Student: The target is a DUF6265 family protein from Phenylobacterium: MRFLLAGAAALSLAASTGWAAEPTDPLAWYDGTWCTPVGPRQICERWGPPMAGLKVGTSQAVKDGKTVEIELVTIDISGPRAQVQVSINGRPPIPFAETARTATSMTFENPNHDYPQRIRYWREGELLKAEISMLDGSRANGWSYTRVQ

The starting minibinder is: EKELLYYEGDFLSFAAAWLVKSLKGMSPYEQRFLLIQIEDIFDEVYFEMTAKGVKDKDKIIEEQVKRVKEHPDINVDEEDLRKVAKYYLERK

Backbone model:
Amino acid sequence: MRFLLAGAAALSLAASTGWAAEPTDPLAWYDGTWCTPVGPRQICERWGPPMAGLKVGTSQAVKDGKTVEIELVTIDISGPRAQVQVSINGRPPIPFAETARTATSMTFENPNHDYPQRIRYWREGELLKAEISMLDGSRANGWSYTRVQ
Amino acid sequence: EKELLYYEGDFLSFAAAWLVKSLKGMSPYEQRFLLIQIEDIFDEVYFEMTAKGVKDKDKIIEEQVKRVKEHPDINVDEEDLRKVAKYYLERK
């Protein structure tokens, strides 16, 4: 009588194979509290890591010591292309779909919106840069954020 | 003659009322963004000129109007824009 050595292999399933790595957040470079320069108008965005593939963030604009606009933004990263919903002052959200991404940039577009049709965010050193435009890049408007403690 | 609707503390509401002809055919979101761009230009001019000691409101108004008219993507009626710039300064 021989053979019964197969059972020992089952005891070596420890650790490294039983745990799948958390999916990398492709937008982790966007996390933080980001503000435009101090001035009569200042905009701050607040972003954190996703829960269940959904990032939830806010934007708040202050003019002369008063809040004049808020945005609730969701970024669904659960699929192959991120899907963005932008709600301004509690109005029904406007959708934008990801059309391009790098390790430190993202582009979202809605060709059916009148303006903007394209939204871009990217990092330049310590800065977070934003630009809105038409699909072809015309009527571009941009601003910069710095990370706030 | 157009009667101004009085709005406490909100430049955008006043500017929308006075620039209504220039805003015709734009969506509400595009109108709001355009008005924000105008206010930001007015702020930049105001703080730049007052930091240099300029107090003459007419000089500030003309520079505000000039800088908005130089913007490649802003097309608004110049006389209506002057009225909006005057309103801006009255609240400073």

Tutor: Every structure and binding outcome here is computed, not measured.

Student: With threonine in place of the binder's Ser27, is binding stronger or weaker?

Tutor: Weaker, by prediction. Ser27 sits in a loop and hydrogen bonds to target Asp114, while the variant has no reliable pose. Threonine's extra methyl may fit poorly there. Serine stays.

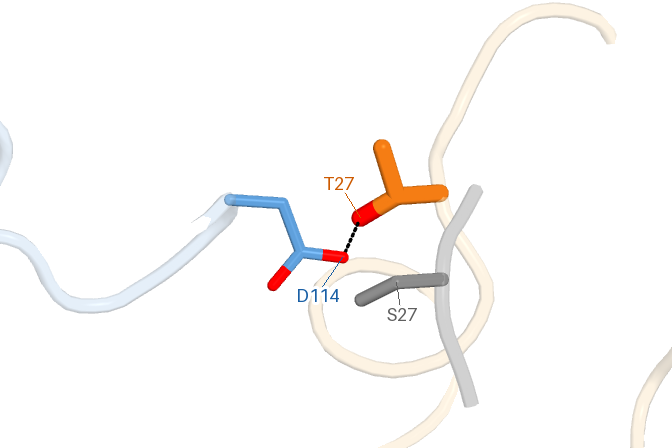
Threonine (orange) in place of Ser27 (gray), with target Asp114 in blue. The close-ups each come from a single predicted structure, whose polar contacts are dashed; the discussion ignores those that don't recur across predictions.

Student: Is binding lost with lysine in place of Arg32?

Tutor: No, a gain is predicted, and this becomes the working design. At this helix 2 position, lysine keeps the salt bridge to target Glu69 but drops arginine's hydrogen bond to the backbone of target Val68. The binder shifts, moving its Phe33 from target Tyr115 to Trp143, so better seating may explain the gain.

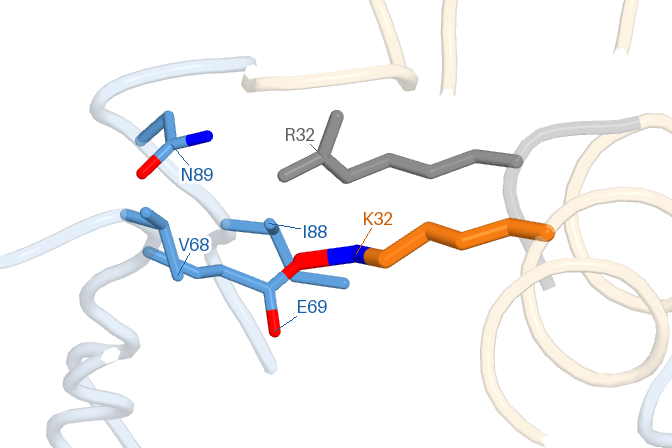
Lysine in place of Arg32, with target Val68, Glu69, Ile88 and Asn89.

Student: Verdict on alanine in place of Leu12 plus valine in place of Phe33?

Tutor: Detrimental, as modelled, so neither is kept. Position 12, in helix 1, has no lasting target contact either way. Valine retains target Ile132 and Asn141 but trades Trp143 for Tyr115. The pose moves, bringing binder Gln37 against Asn141 and breaking binder Glu39's salt bridge to target Arg41. Either substitution could be responsible.

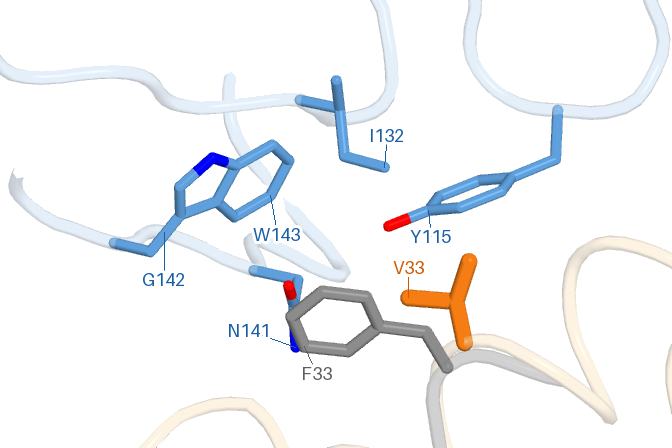
Valine in place of Phe33, with target Tyr115, Ile132, Asn141 and Trp143.

Student: Do valine in place of Tyr29 and glutamine in place of Glu39 make a stronger binder or a weaker one?

Tutor: A far weaker one, in the predictions. Tyr29 rests against target Ile88, Tyr115 and Pro116, and Glu39 pairs with target Arg41 and Lys63. The variant cannot be placed with confidence, perhaps for want of the ring, the charge or both.

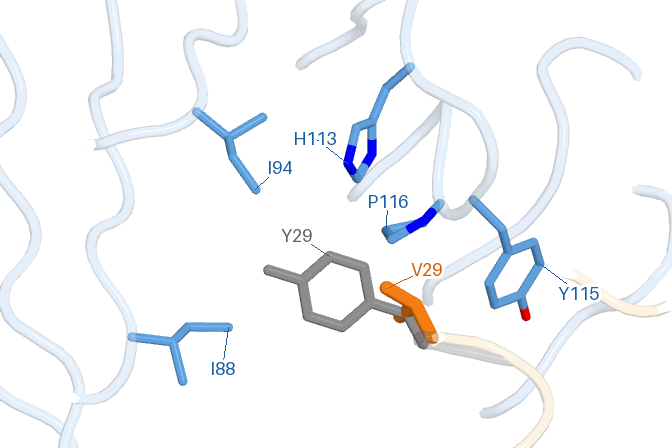
Valine in place of Tyr29, overlaid on the earlier pose, with target Ile88, Tyr115 and Pro116.

Student: Is binding lost with histidine in place of Lys32 and lysine in place of Ile36?

Tutor: Yes, predicted binding declines sharply, leaving no dependable pose. Histidine, mostly neutral, is a poor substitute in the salt bridge to target Glu69, and lysine brings positive charge where Ile36 touches target Arg41. Both are plausible causes.

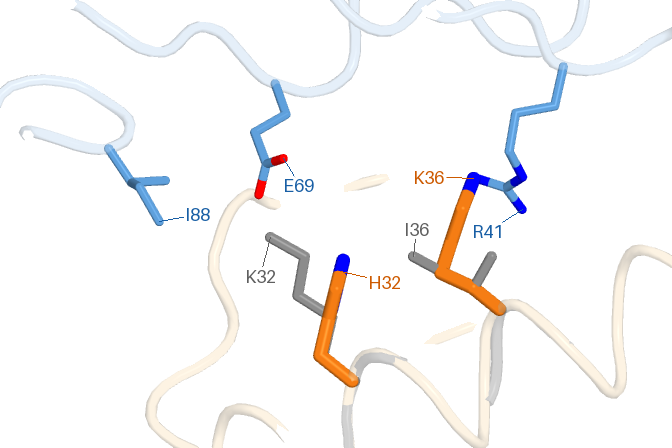
Histidine in place of Lys32 and lysine in place of Ile36, overlaid on the earlier pose, with target Arg41, Glu69 and Ile88.

Student: Verdict on aspartate in place of Ile36?

Tutor: Highly detrimental, as computed, and the pose is uncertain. An acid near target Arg41 sounds attractive, but isoleucine probably supplies nonpolar packing that a short, charged side chain cannot.

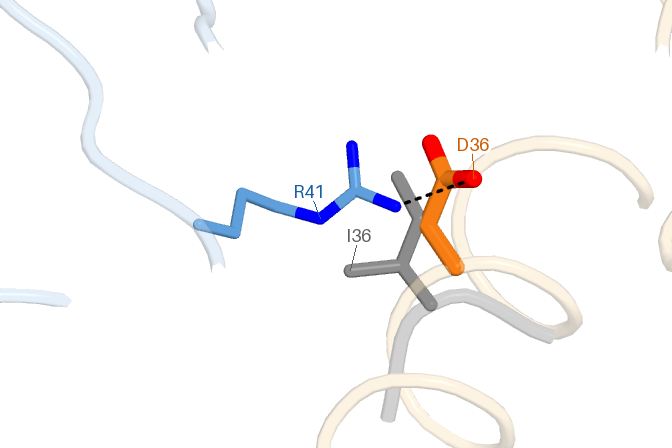
Aspartate in place of Ile36, with target Arg41.

Student: Stronger or weaker with isoleucine in place of Leu5 and aspartate in place of Glu30?

Tutor: Much weaker, by prediction, with no convincing pose. Leu5, in a loop, makes no steady target contact, whereas Glu30 lies against target Tyr115 and pairs with Arg139. Aspartate may be too short for that job, though this trial doesn't isolate it.

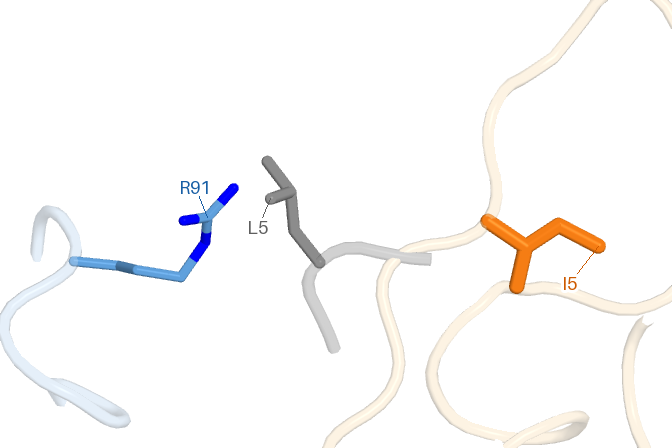
Isoleucine in place of Leu5, overlaid on the earlier pose, with target Arg91.

Student: Is binding lost with alanine in place of Ser27 and lysine in place of Gln37?

Tutor: No, modelled binding improves, and both join the working design. Alanine keeps serine's contact with target Asp114. Lysine hydrogen bonds to target Asn141, which Gln37 only grazes, while binder Tyr29 leaves target Tyr115. Lysine's reach may help, but the credit belongs to the pair.

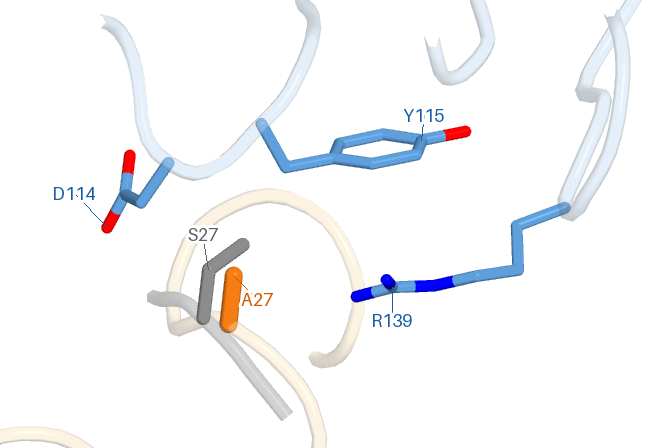
Alanine in place of Ser27, with target Asp114, Tyr115 and Arg139.

Student: Verdict on asparagine in place of Tyr29 with proline in place of Glu39?

Tutor: Severely detrimental in the predictions, with no trustworthy pose. In the working design, Tyr29 hydrogen bonds to target Glu71 and nestles against Ile88, Pro116 and Ile132. Asparagine likely covers that nonpolar patch poorly. Proline removes the charge facing target Arg41 and Lys63 and may also distort helix 2.

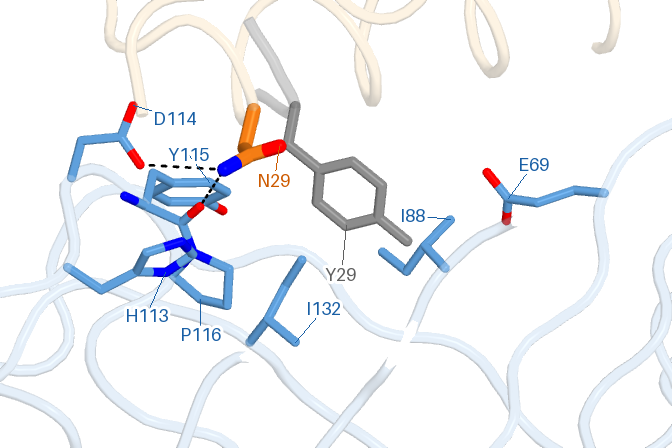
Asparagine in place of Tyr29, with target Ile88, Pro116 and Ile132.

Student: Which describes leucine in place of Tyr29 plus arginine in place of Lys37: stronger or weaker?

Tutor: Neither; predicted binding is about equal, and the working design stands. Leucine exchanges tyrosine's contacts for target Tyr115, and arginine only brushes target Asn141. Binder Tyr6 gains contact with target Thr67 and Ile70, which may compensate.

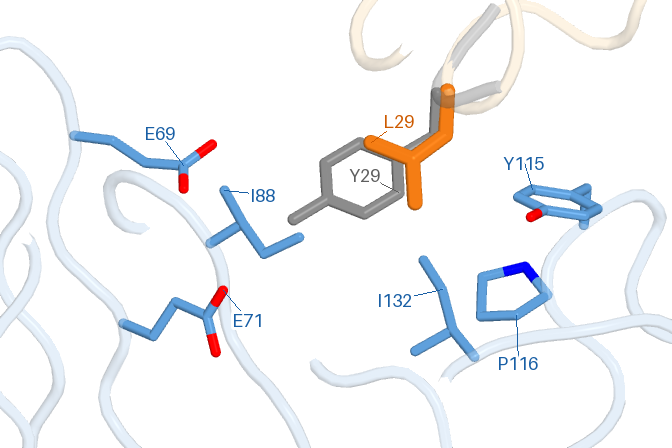
Leucine in place of Tyr29, with target Glu71, Ile88, Tyr115, Pro116 and Ile132.

Student: Is binding lost with valine in place of Phe33 on its own?

Tutor: No, it is predicted to improve, so valine is carried forward. Phenylalanine touches target Ile132, Asn141 and Trp143, and valine only Asn141, so the contacts don't explain the gain. The earlier setback may stem from alanine in place of Leu12, but binder positions 27 and 37 also differ now.

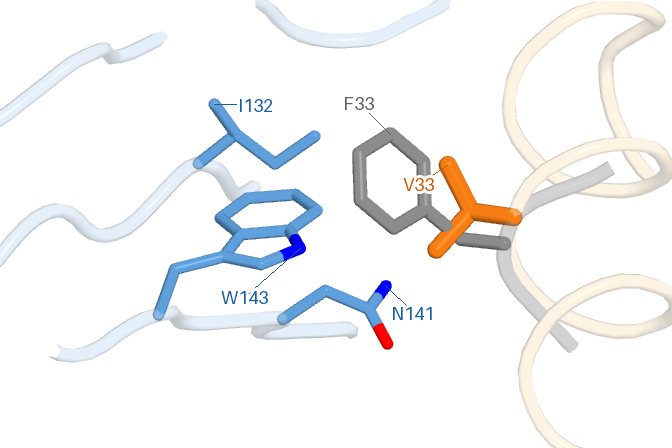
Valine in place of Phe33, with target Ile132, Asn141 and Trp143.

Student: Verdict on methionine in place of the binder's Lys69?

Tutor: Neutral, as computed, and not adopted. Neither side chain engages the target steadily from this helix 3 position.

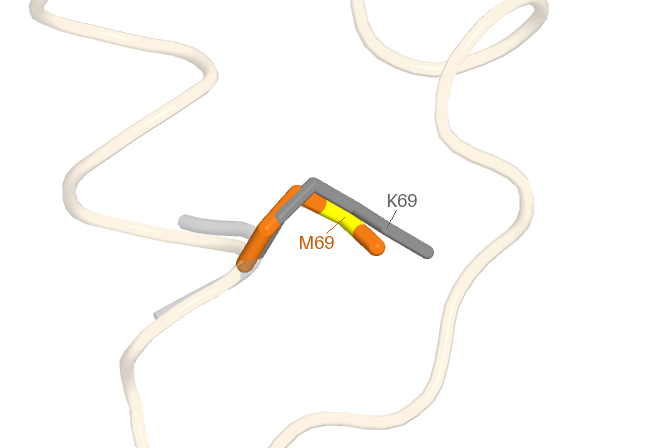
Methionine in place of binder Lys69, with no target residue close enough to draw.

Student: Stronger or weaker with glycine in place of Glu1?

Tutor: Neither; expected binding is similar. The binder's N terminus has no consistent target contact with either residue, and glutamate stays.

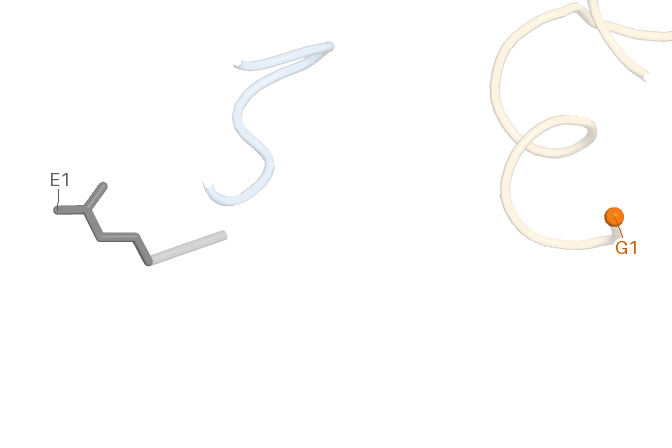
Glycine in place of Glu1, with the earlier binder overlaid on the new pose and no target residue nearby.

Student: Is binding lost with glutamate in place of Tyr29?

Tutor: Yes, modelled binding falls steeply, and no clear pose emerges. Tyr29 now hydrogen bonds to target Glu69 and leans on Ile88 and Ile132. A negative charge probably suits neither the acid nor the nonpolar neighbors.

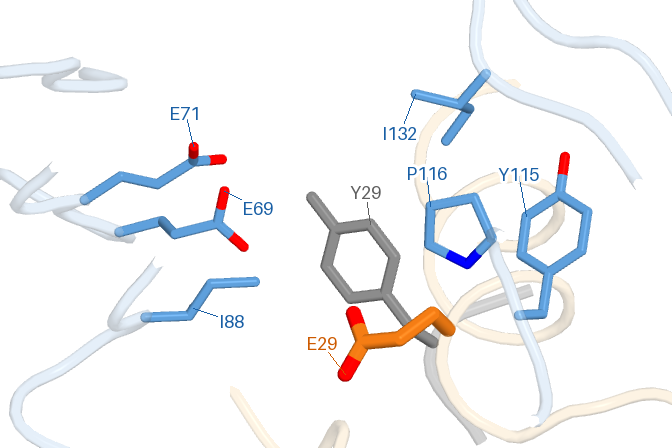
Glutamate in place of Tyr29, overlaid on the earlier pose, with target Glu69, Glu71, Ile88 and Ile132.

Student: Verdict on lysine in place of Thr50?

Tutor: Neutral, by prediction, so threonine remains. Although position 50 lies on helix 2, neither residue there holds on to the target.

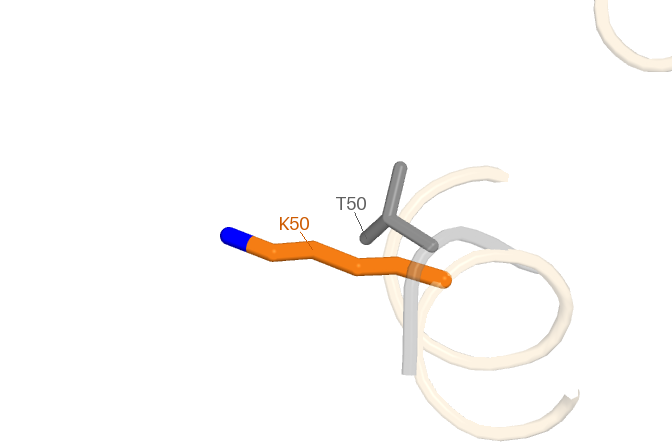
Lysine in place of Thr50, with no target residue within drawing range.

Student: Does leucine in place of Phe47 give a stronger binder or a weaker one?

Tutor: Neither; computed binding is comparable, and Phe47 stays. Both side chains sit against target Pro40, suggesting that this nonpolar contact doesn't require a ring.

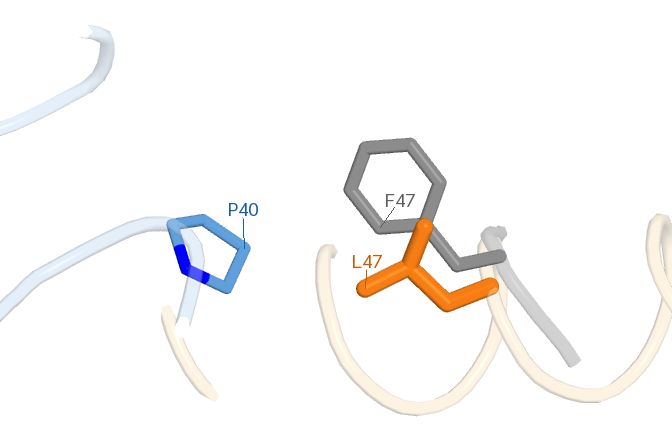
Leucine in place of Phe47, with target Pro40.

Student: Which design is best overall?

Tutor: The one with alanine in place of Ser27, lysine in place of Arg32, valine in place of Phe33 and lysine in place of Gln37. It is predicted to bind far better than the start, with a confidently modelled interface.

Its sequence is: EKELLYYEGDFLSFAAAWLVKSLKGMAPYEQKVLLIKIEDIFDEVYFEMTAKGVKDKDKIIEEQVKRVKEHPDINVDEEDLRKVAKYYLERK

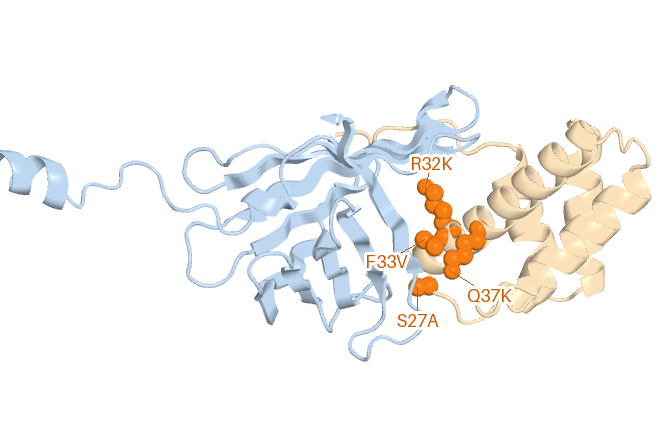
The whole final complex, with the target pale blue, the binder pale orange and side chains that differ from the start as orange spheres.

Student: What does this target want from a binder?

Tutor: The predictions favor an interface carried by helix 2, mixing matched charges with nonpolar packing. Binder Glu30 pairs with target Arg139, and binder Lys32, preferred over arginine, with target Glu69. The binder's acidic Glu39, Asp40 and Asp43 face target Arg41 and Lys63, although the aspartates go untested.

For packing, they favor tyrosine, or possibly leucine, at binder position 29, isoleucine at 36 against target Arg41, and phenylalanine or leucine at 47 against target Pro40. They also favor a small alanine at 27 together with a lysine at 37 that reaches target Asn141, and in that setting valine at 33.

They disfavor threonine at 27 and the acids tried at 29 and 36. Shortening Glu30 or removing the charge of Lys32 or Glu39 also looks risky, though that evidence comes only from paired substitutions.